User: The target is a winged helix-turn-helix domain-containing protein from Halobacteria, possibly just one domain of it.

Target sequence: MADPGRKPTITDAEILRVVRLLPDPVVTANEISDEIDMTPQGVNSRLDDLVEDGYLRQKNVGSRAVVYWLTESGKEKAATEAA

Starting nanobody: EVQLVESGGGVVQPGGSLRLSCAASGFTIINYKMYWYRQAAGIERELIASINLLGTTNYVDSVKGRFTISRDNSENTMYLQMNSLRAEDTGLYYCAKPERNRLYYLQGGRNSADVWGQGTLVTVSS

Computed backbone of the complex, before any changes:
């Protein structure tokens, strides 16, 4: 879209809602990037922040992948509407 | 069995409107990011519109403001409302669904649209 730029930045709650809506128990940054049209680098930065804030946990899988899942507070945050 | 069936194509004059439908079976349409593509003669298939899990829509510049994607969960159907049609909009229109391959994602990969309908033809001519 040539000028979707008036569109607000996706919120933490919206990212967490995507995690909740995806059908598997864990997700990867690339899965999230595919769903919300953010670069993987942008998604990685946001997910790191969400882990630090206690909304997600993460785990390394082998040497190349990281998986994420919602904490209880993350589930609560995902249920809030974007402000 | 996952299937997508497009309908609603036809012949219209420039400036006209059409509404395309993408009826889905074998999955729940609102659980997936969904796409509309088109293919004009001699050109590769082109992504023109998408709607994600949150309901957020995106459009390529050539259709922005003229086309609107929507979906109806009760009918498990996605729509493309096409207004102000132009000759360059002529082509075969497909809807598409990603096939989420879990192992591919765990290997650091990304998904693309993997399931396609048969297409519905739109011809814009005077």
């Amino acid at each position: 879209m040539a000028d979707p730029g008036r569109k607000p930045t996706i919120t933490d709650a919206e990212i967490l809602r995507v995690v909740r809506l995806l059908p598997d128990p864990v997700v990867t940054a690339n899965e999230i990037s595919d769903e919300i049209d953010m670069t993987p680098q942008g998604v990685n930065s946001r997910l790191d922040d969400l882990v630090e804030d206690g909304y997600l946990r993460q785990k390394n899988v082998g040497s190349r992948a990281v998986v994420y899942w919602l904490t209880e507070s993350g589930k609560e945050k995902a249920a809030t509407e974007a402000a | 069995e996952v299937q997508l069936v497009e309908s609603g194509g036809g012949v219209v004059q420039p400036g006209g409107s059409l509404r395309l439908s993408c009826a889905a079976s074998g999955f729940t349409i609102i659980n997936y990011k969904m796409y509309w593509y088109r293919q004009a003669a001699g050109i590769e298939r082109e992504l023109i519109a998408s709607i994600n899990l949150l309901g957020t829509t995106n459009y390529v510049d050539s259709v922005k403001g003229r086309f609107t994607i929507s979906r109806d969960n009760s009918e498990n159907t996605m729509y493309l409302q096409m207004n102000s049609l132009r000759a360059e909009d002529t082509g075969l229109y497909y809807c598409a669904k990603p096939e989420r391959n879990r192992l591919y994602y765990l290997q650091g990969g990304r998904n693309s649209a993997d399931v396609w309908g048969q297409g519905t033809l739109v011809t814009v001519s005077s």

Where is the site?

Advisor: It spans helices and neighboring loops, with a hydrophobic patch around target V18, L21 and L22 beside an acidic stretch containing E31, D34, E35 and D37. Every structure and binding outcome here comes from computation, not experiment. Numbering is sequential along each chain, with no antibody scheme.

The nanobody's CDR2 covers the patch with L53 and L54. In CDR3, R100, R102 and R110 form salt bridges with target E35, D24 and D34, respectively, while Y105 lies against target N30, E31 and D34.

User: What does Y35N/S50T/L53R/Y105T do to the nanobody?

Advisor: Predicted binding is greatly reduced from the start, with no reliable pose. L53R puts a charge where leucine meets target V18, L21, L22 and E35, and Y105T removes the tyrosine that hydrogen-bonds to target D34. These are likelier causes than the mutations at binder Y35 and S50, which make little or no contact.

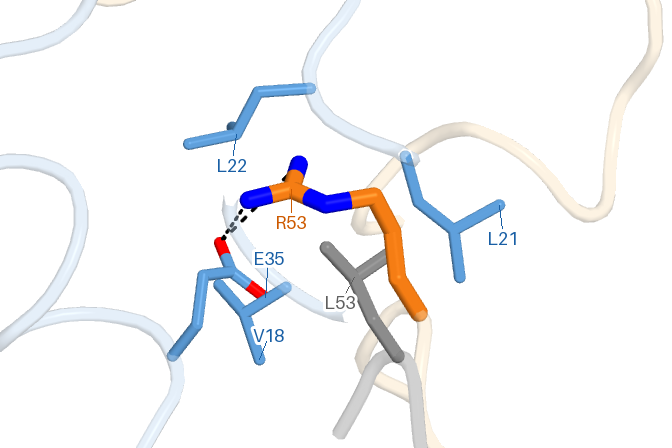
L53R is shown with target V18, L21, L22 and E35, with the old side chain gray, the new one orange and target residues blue. Dashes in these pictures mark polar contacts in a single prediction; the text counts only contacts that most of the models share.

User: How about N58L/Y59L/Y105R/R110T?

Advisor: This variant is strongly disfavored by the calculation and cannot be placed confidently. It replaces binder Y105 and R110, which both engage target D34, along with N58, which hydrogen-bonds to target D37. Binder Y59 bonds to target M1 through backbone atoms, so its side chain may matter less.

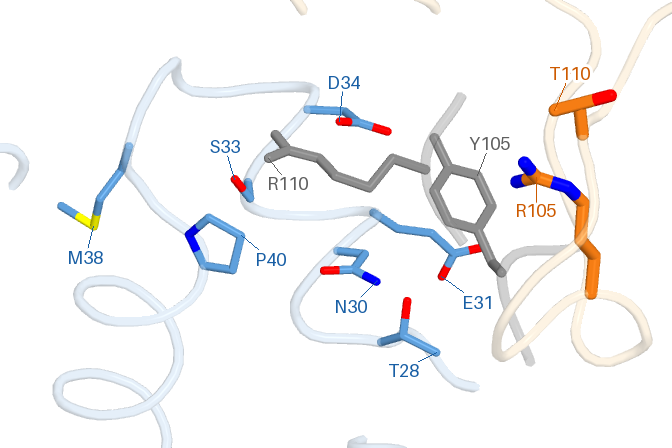
Y105R/R110T is shown near target N30, E31, S33 and D34.

User: And N31S/N101D?

Advisor: Predicted binding is essentially unchanged. Neither position makes a consistent target contact before or after, and the start remains the running best.

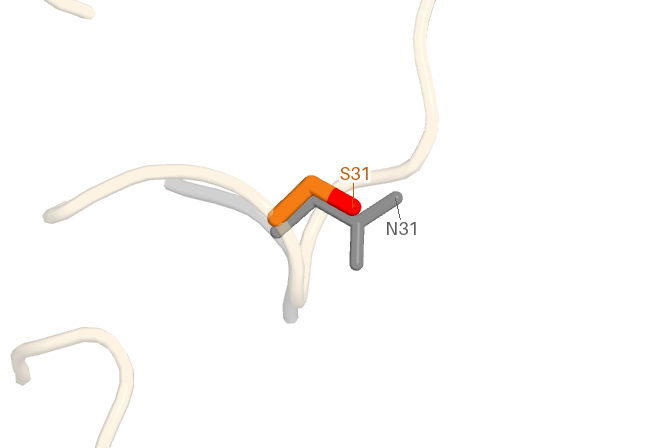
N31S is shown with no target residue close enough to draw.

User: What happens with Y59K/R102H/L106Q/R110F?

Advisor: The modelled interface deteriorates sharply, leaving no dependable pose. Mostly neutral histidine and nonpolar phenylalanine are unlikely to replace the arginines' salt bridges to target D24 and D34. Binder L106 only grazes the target and Y59 uses its backbone, though their mutations could contribute too.

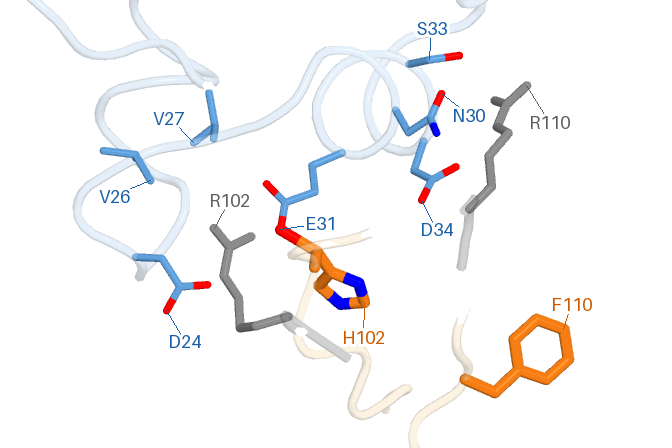
R102H/R110F is shown with target D24, N30, S33 and D34.

User: What about L53P/N58D/R100H/R110N?

Advisor: It is far less likely to bind, by the model, and its placement is unresolved. Proline shortens the side chain on the hydrophobic patch and may distort CDR2. The arginines paired with target E35 and D34 also go, and the partner of target D37 turns acidic, so several causes are plausible.

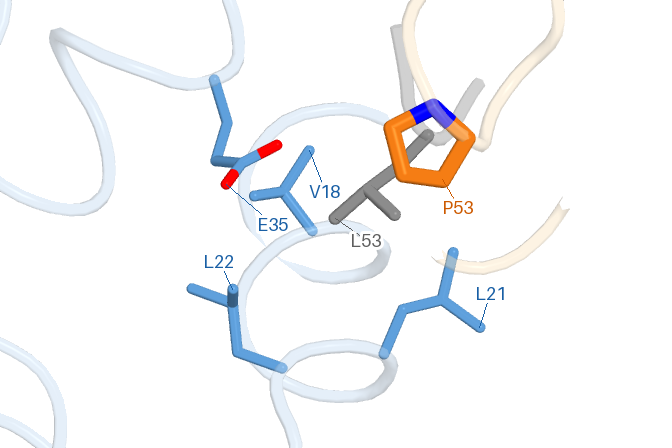
L53P is laid onto the earlier design's pose beside target V18, L21, L22 and E35.

User: How does S50Y/L53D fare?

Advisor: The calculation strongly disfavors it and finds no convincing pose. Aspartate is probably costly to bury against target V18, L21 and L22, and target E35 may repel it. Binder S50 has no regular contact, but a bulky tyrosine there could add crowding.

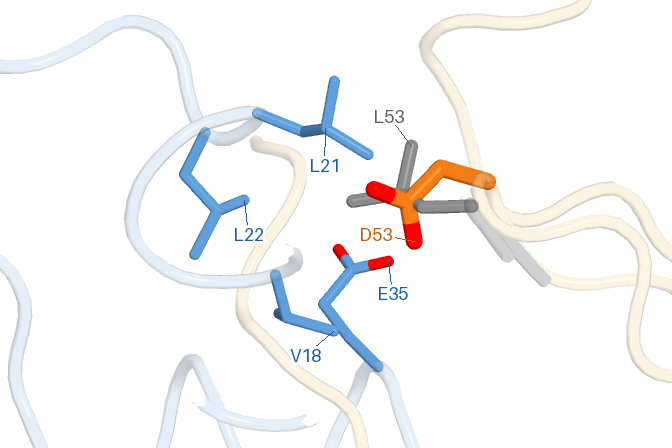
L53D is overlaid on the earlier design's pose with target V18, L21, L22 and E35.

User: And L54K/Y105N?

Advisor: Predicted binding is reduced by a wide margin, with no trustworthy pose. Binder L54 nestles against target I10, E14, R17 and V18, where a nonpolar side chain may fit better than lysine. Asparagine at binder position 105 can hydrogen-bond but lacks tyrosine's reach and broad ring.

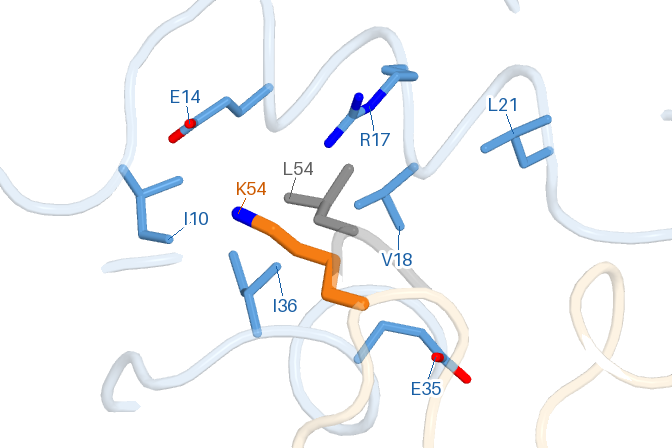
L54K is shown among target I10, E14, R17 and V18.

User: What comes of N52K/T57W/R100L/R110L?

Advisor: The modelled interface deteriorates severely, and the new contacts are uncertain. Leucines cannot keep the salt bridges to target E35 and D34, which may explain the result. Binder N52 only brushes the target and T57 has no steady contact, but both become larger.

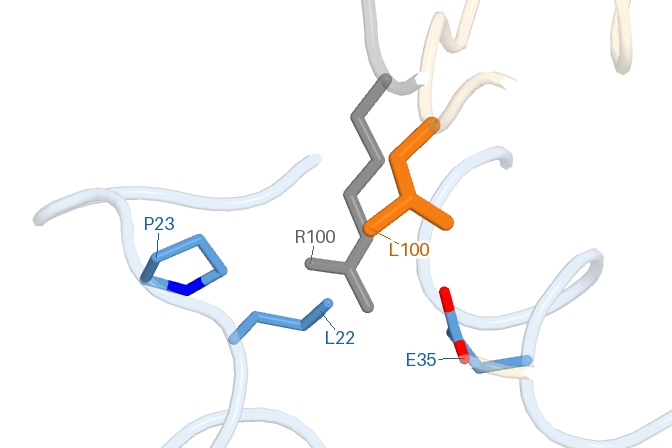
R100L is placed on the earlier design's pose near target L22, P23 and E35.

User: What about N58D/N111S?

Advisor: It is less likely to bind, by the model, so the start is still the running best. Binder N58 hydrogen-bonds to target D37, and N111 has a backbone hydrogen bond to target D34, which serine could in principle keep. Aspartate cannot normally donate the bond to D37, but without a clear pose the cause stays open.

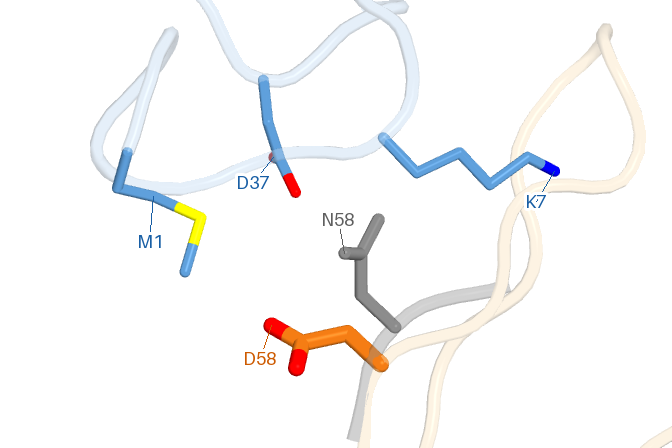
N58D is shown with target M1, K7 and D37.

User: And N58D/P98E/R102L/Y104A?

Advisor: Predicted binding is improved, and this becomes the running best. Binder L102 still rests against target D24 without the salt bridge, D58 loses contact with target D37, and position 104 has no steady contact either way. Binder E98 sits near the like charge of target E35.

Elsewhere, binder L106 settles against target T28, while hydrogen bonds are lost from G108 and G109 to target N30 and from R110 to target S33. These contacts do not readily explain the gain, though N58D is evidently tolerable in this combination.

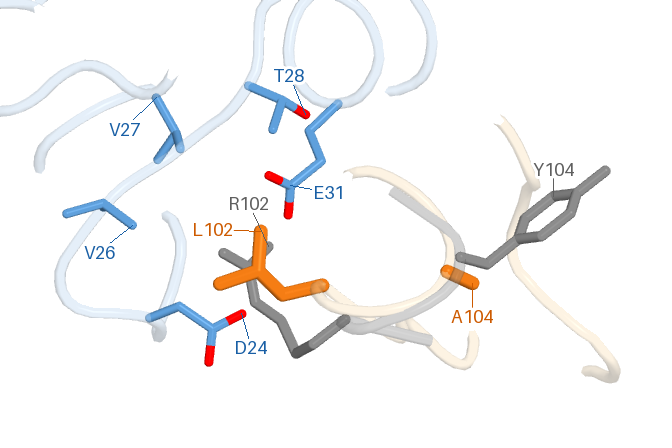
R102L/Y104A is shown near target D24, V26, T28 and E31.

User: What does I30T/R110K do on that background?

Advisor: It is heavily disfavored by the calculation, with no settled pose. Threonine offers target L21 less hydrophobic surface than isoleucine. Lysine keeps the charge facing target D34 but lacks arginine's flat, multiply hydrogen-bonding tip. Either mutation could be responsible.

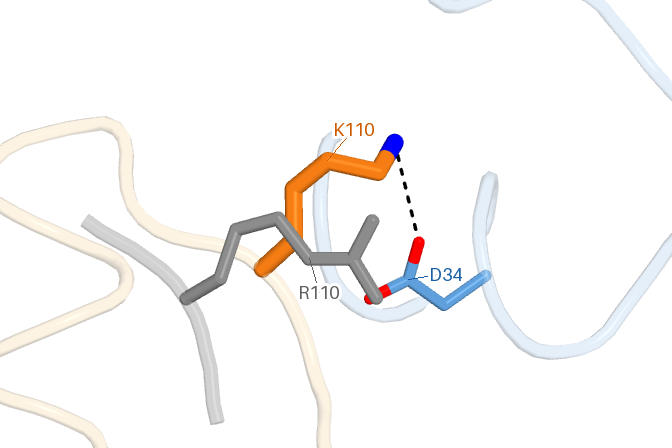
R110K is shown with target D34.

User: How about N31Y/N52I/R100H/Y105L?

Advisor: By the model, this variant is much less likely to bind, and no clear pose emerges. In the running best, N31 hydrogen-bonds to the backbone of target L21, R100 pairs with target E35, and Y105 hydrogen-bonds to target D34. The replacements may disrupt all of these, while binder N52 has little contact to lose.

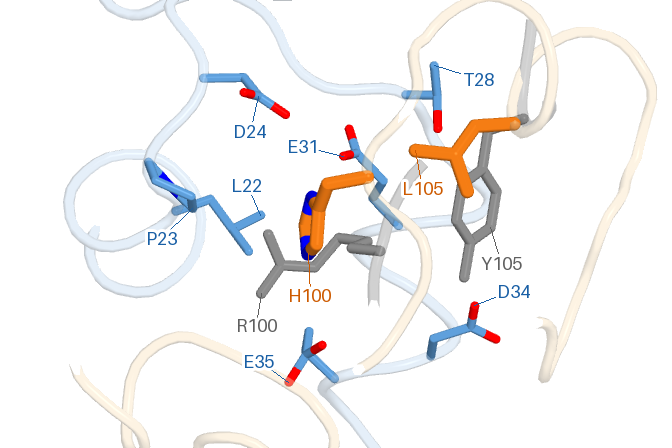
Y105L/R100H is shown with target L22, P23, E31, D34 and E35.

User: And K33P/L53V/E98A/R100Y?

Advisor: Predicted binding is sharply reduced, and the placement is unreliable. E98A removes a like charge near target E35, but R100Y removes the salt bridge to it. Valine reaches less far toward target L21 and L22, and proline may strain the backbone at binder K33, which makes only slight contact here.

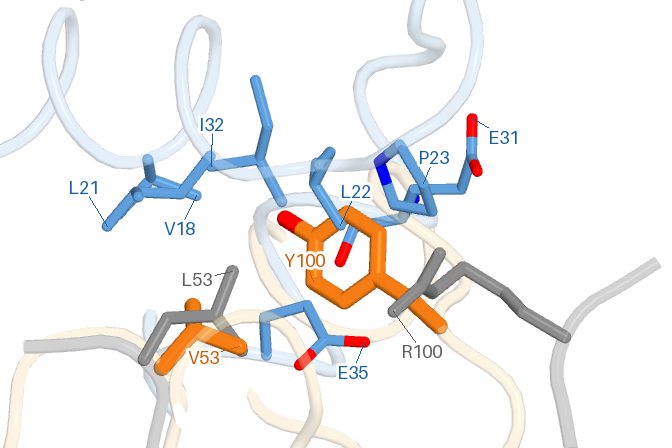
R100Y/L53V is laid onto the earlier design's pose with target L21, L22, P23 and E35.

User: What happens with N31S/D114L?

Advisor: The modelled interface improves, and both mutations join the running best. Binder S31 keeps the hydrogen bond to the backbone of target L21, and L54 gains contact with target I36. Binder position 114 has no consistent contact before or after. A subtle repositioning is possible, but neither mutation can be credited alone.

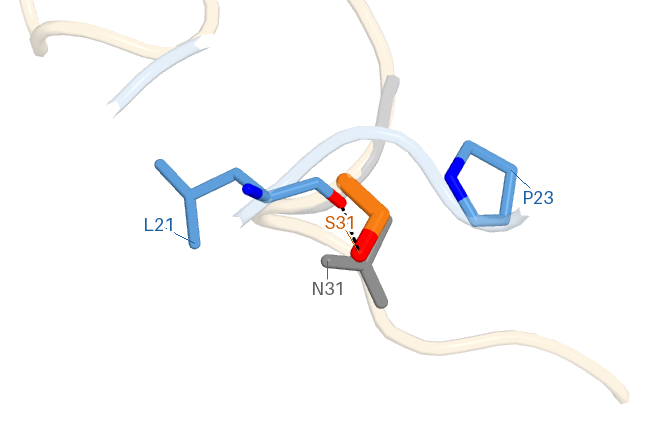
N31S is shown beside target L21 and P23.

User: What about S31D/R100Q/Y105R/R110T?

Advisor: The calculation disfavors it strongly and yields no firm pose. Aspartate is a poor substitute for serine as a hydrogen-bond donor near target L21, and the arginines serving target E35 and D34 are gone. A new arginine at binder position 105, replacing the ring against target T28, N30, E31 and D34, does not rescue the combination.

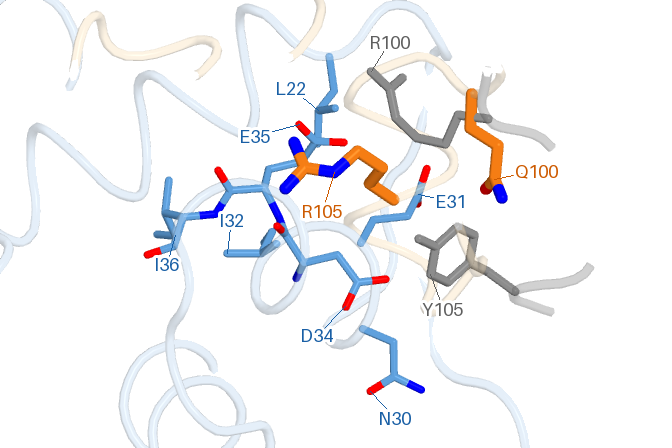
Y105R/R100Q is overlaid on the earlier design's pose near target L22, N30, E31, D34 and E35.

User: And S31N/Y32R/K33N/L54Y?

Advisor: Predicted binding is greatly reduced, with the new contacts unresolved. In the running best, Y32 leans on target P23, K33 forms a salt bridge with target D37, and L54 fits among target I10, E14, R17, V18 and I36. Losing the ring or the bridge could matter, as could crowding by Y54. S31N restores a previously tolerated residue.

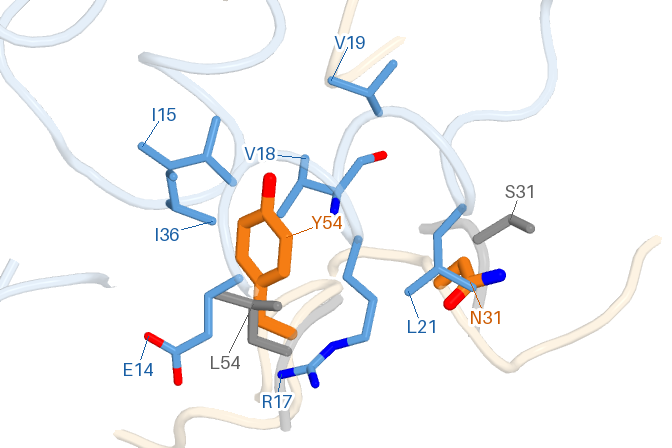
L54Y/S31N is placed on the earlier design's pose with target E14, R17, V18, L21 and I36.

User: How does N101D/A113G fare?

Advisor: It is favored by the calculation and becomes the running best. Neither position touches the target consistently before or after, so direct contacts do not explain the gain.

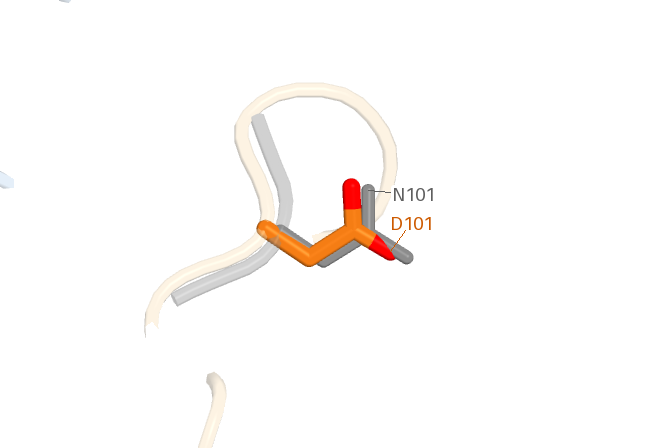
N101D is shown with no target residue near enough to draw.

User: Which design is best overall?

Advisor: The one carrying N31S/N58D/P98E/N101D/R102L/Y104A/A113G/D114L. Its predicted binding is greatly improved over the start, with moderate confidence in the modelled interface.

Final sequence: EVQLVESGGGVVQPGGSLRLSCAASGFTIISYKMYWYRQAAGIERELIASINLLGTTDYVDSVKGRFTISRDNSENTMYLQMNSLRAEDTGLYYCAKEERDLLAYLQGGRNSGLVWGQGTLVTVSS

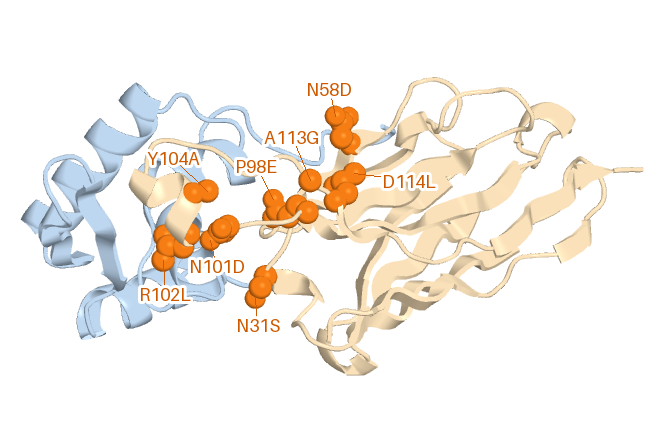
The final complex shows the target in pale blue and the binder in pale orange, with side chains that differ from the start as orange spheres.

User: What does this target want from a binder?

Advisor: The predictions favor medium-sized aliphatic side chains on the hydrophobic patch: binder I30 on target L21, L53 on target L21 and L22, and L54 by target V18 and I36. At its edge, binder S31 supplies a small polar group for the backbone of target L21, and Y32 a ring for target P23.

On the acidic stretch, they favor arginine at binder position 100 for target E31 and E35, arginine at 110 for target D34, and tyrosine at 105 to cover target T28, N30 and E31 while hydrogen-bonding to D34. Binder Q107 adds a backbone hydrogen bond with target R64. Not every acid needs a positive partner, since leucine is acceptable beside target D24.

The predictions argue against charge or proline at binder position 53, lysine or a bulky ring at 54, and replacing R100, Y105 or R110. Because every variant combines mutations, these preferences are inferred from recurring patterns and contacts.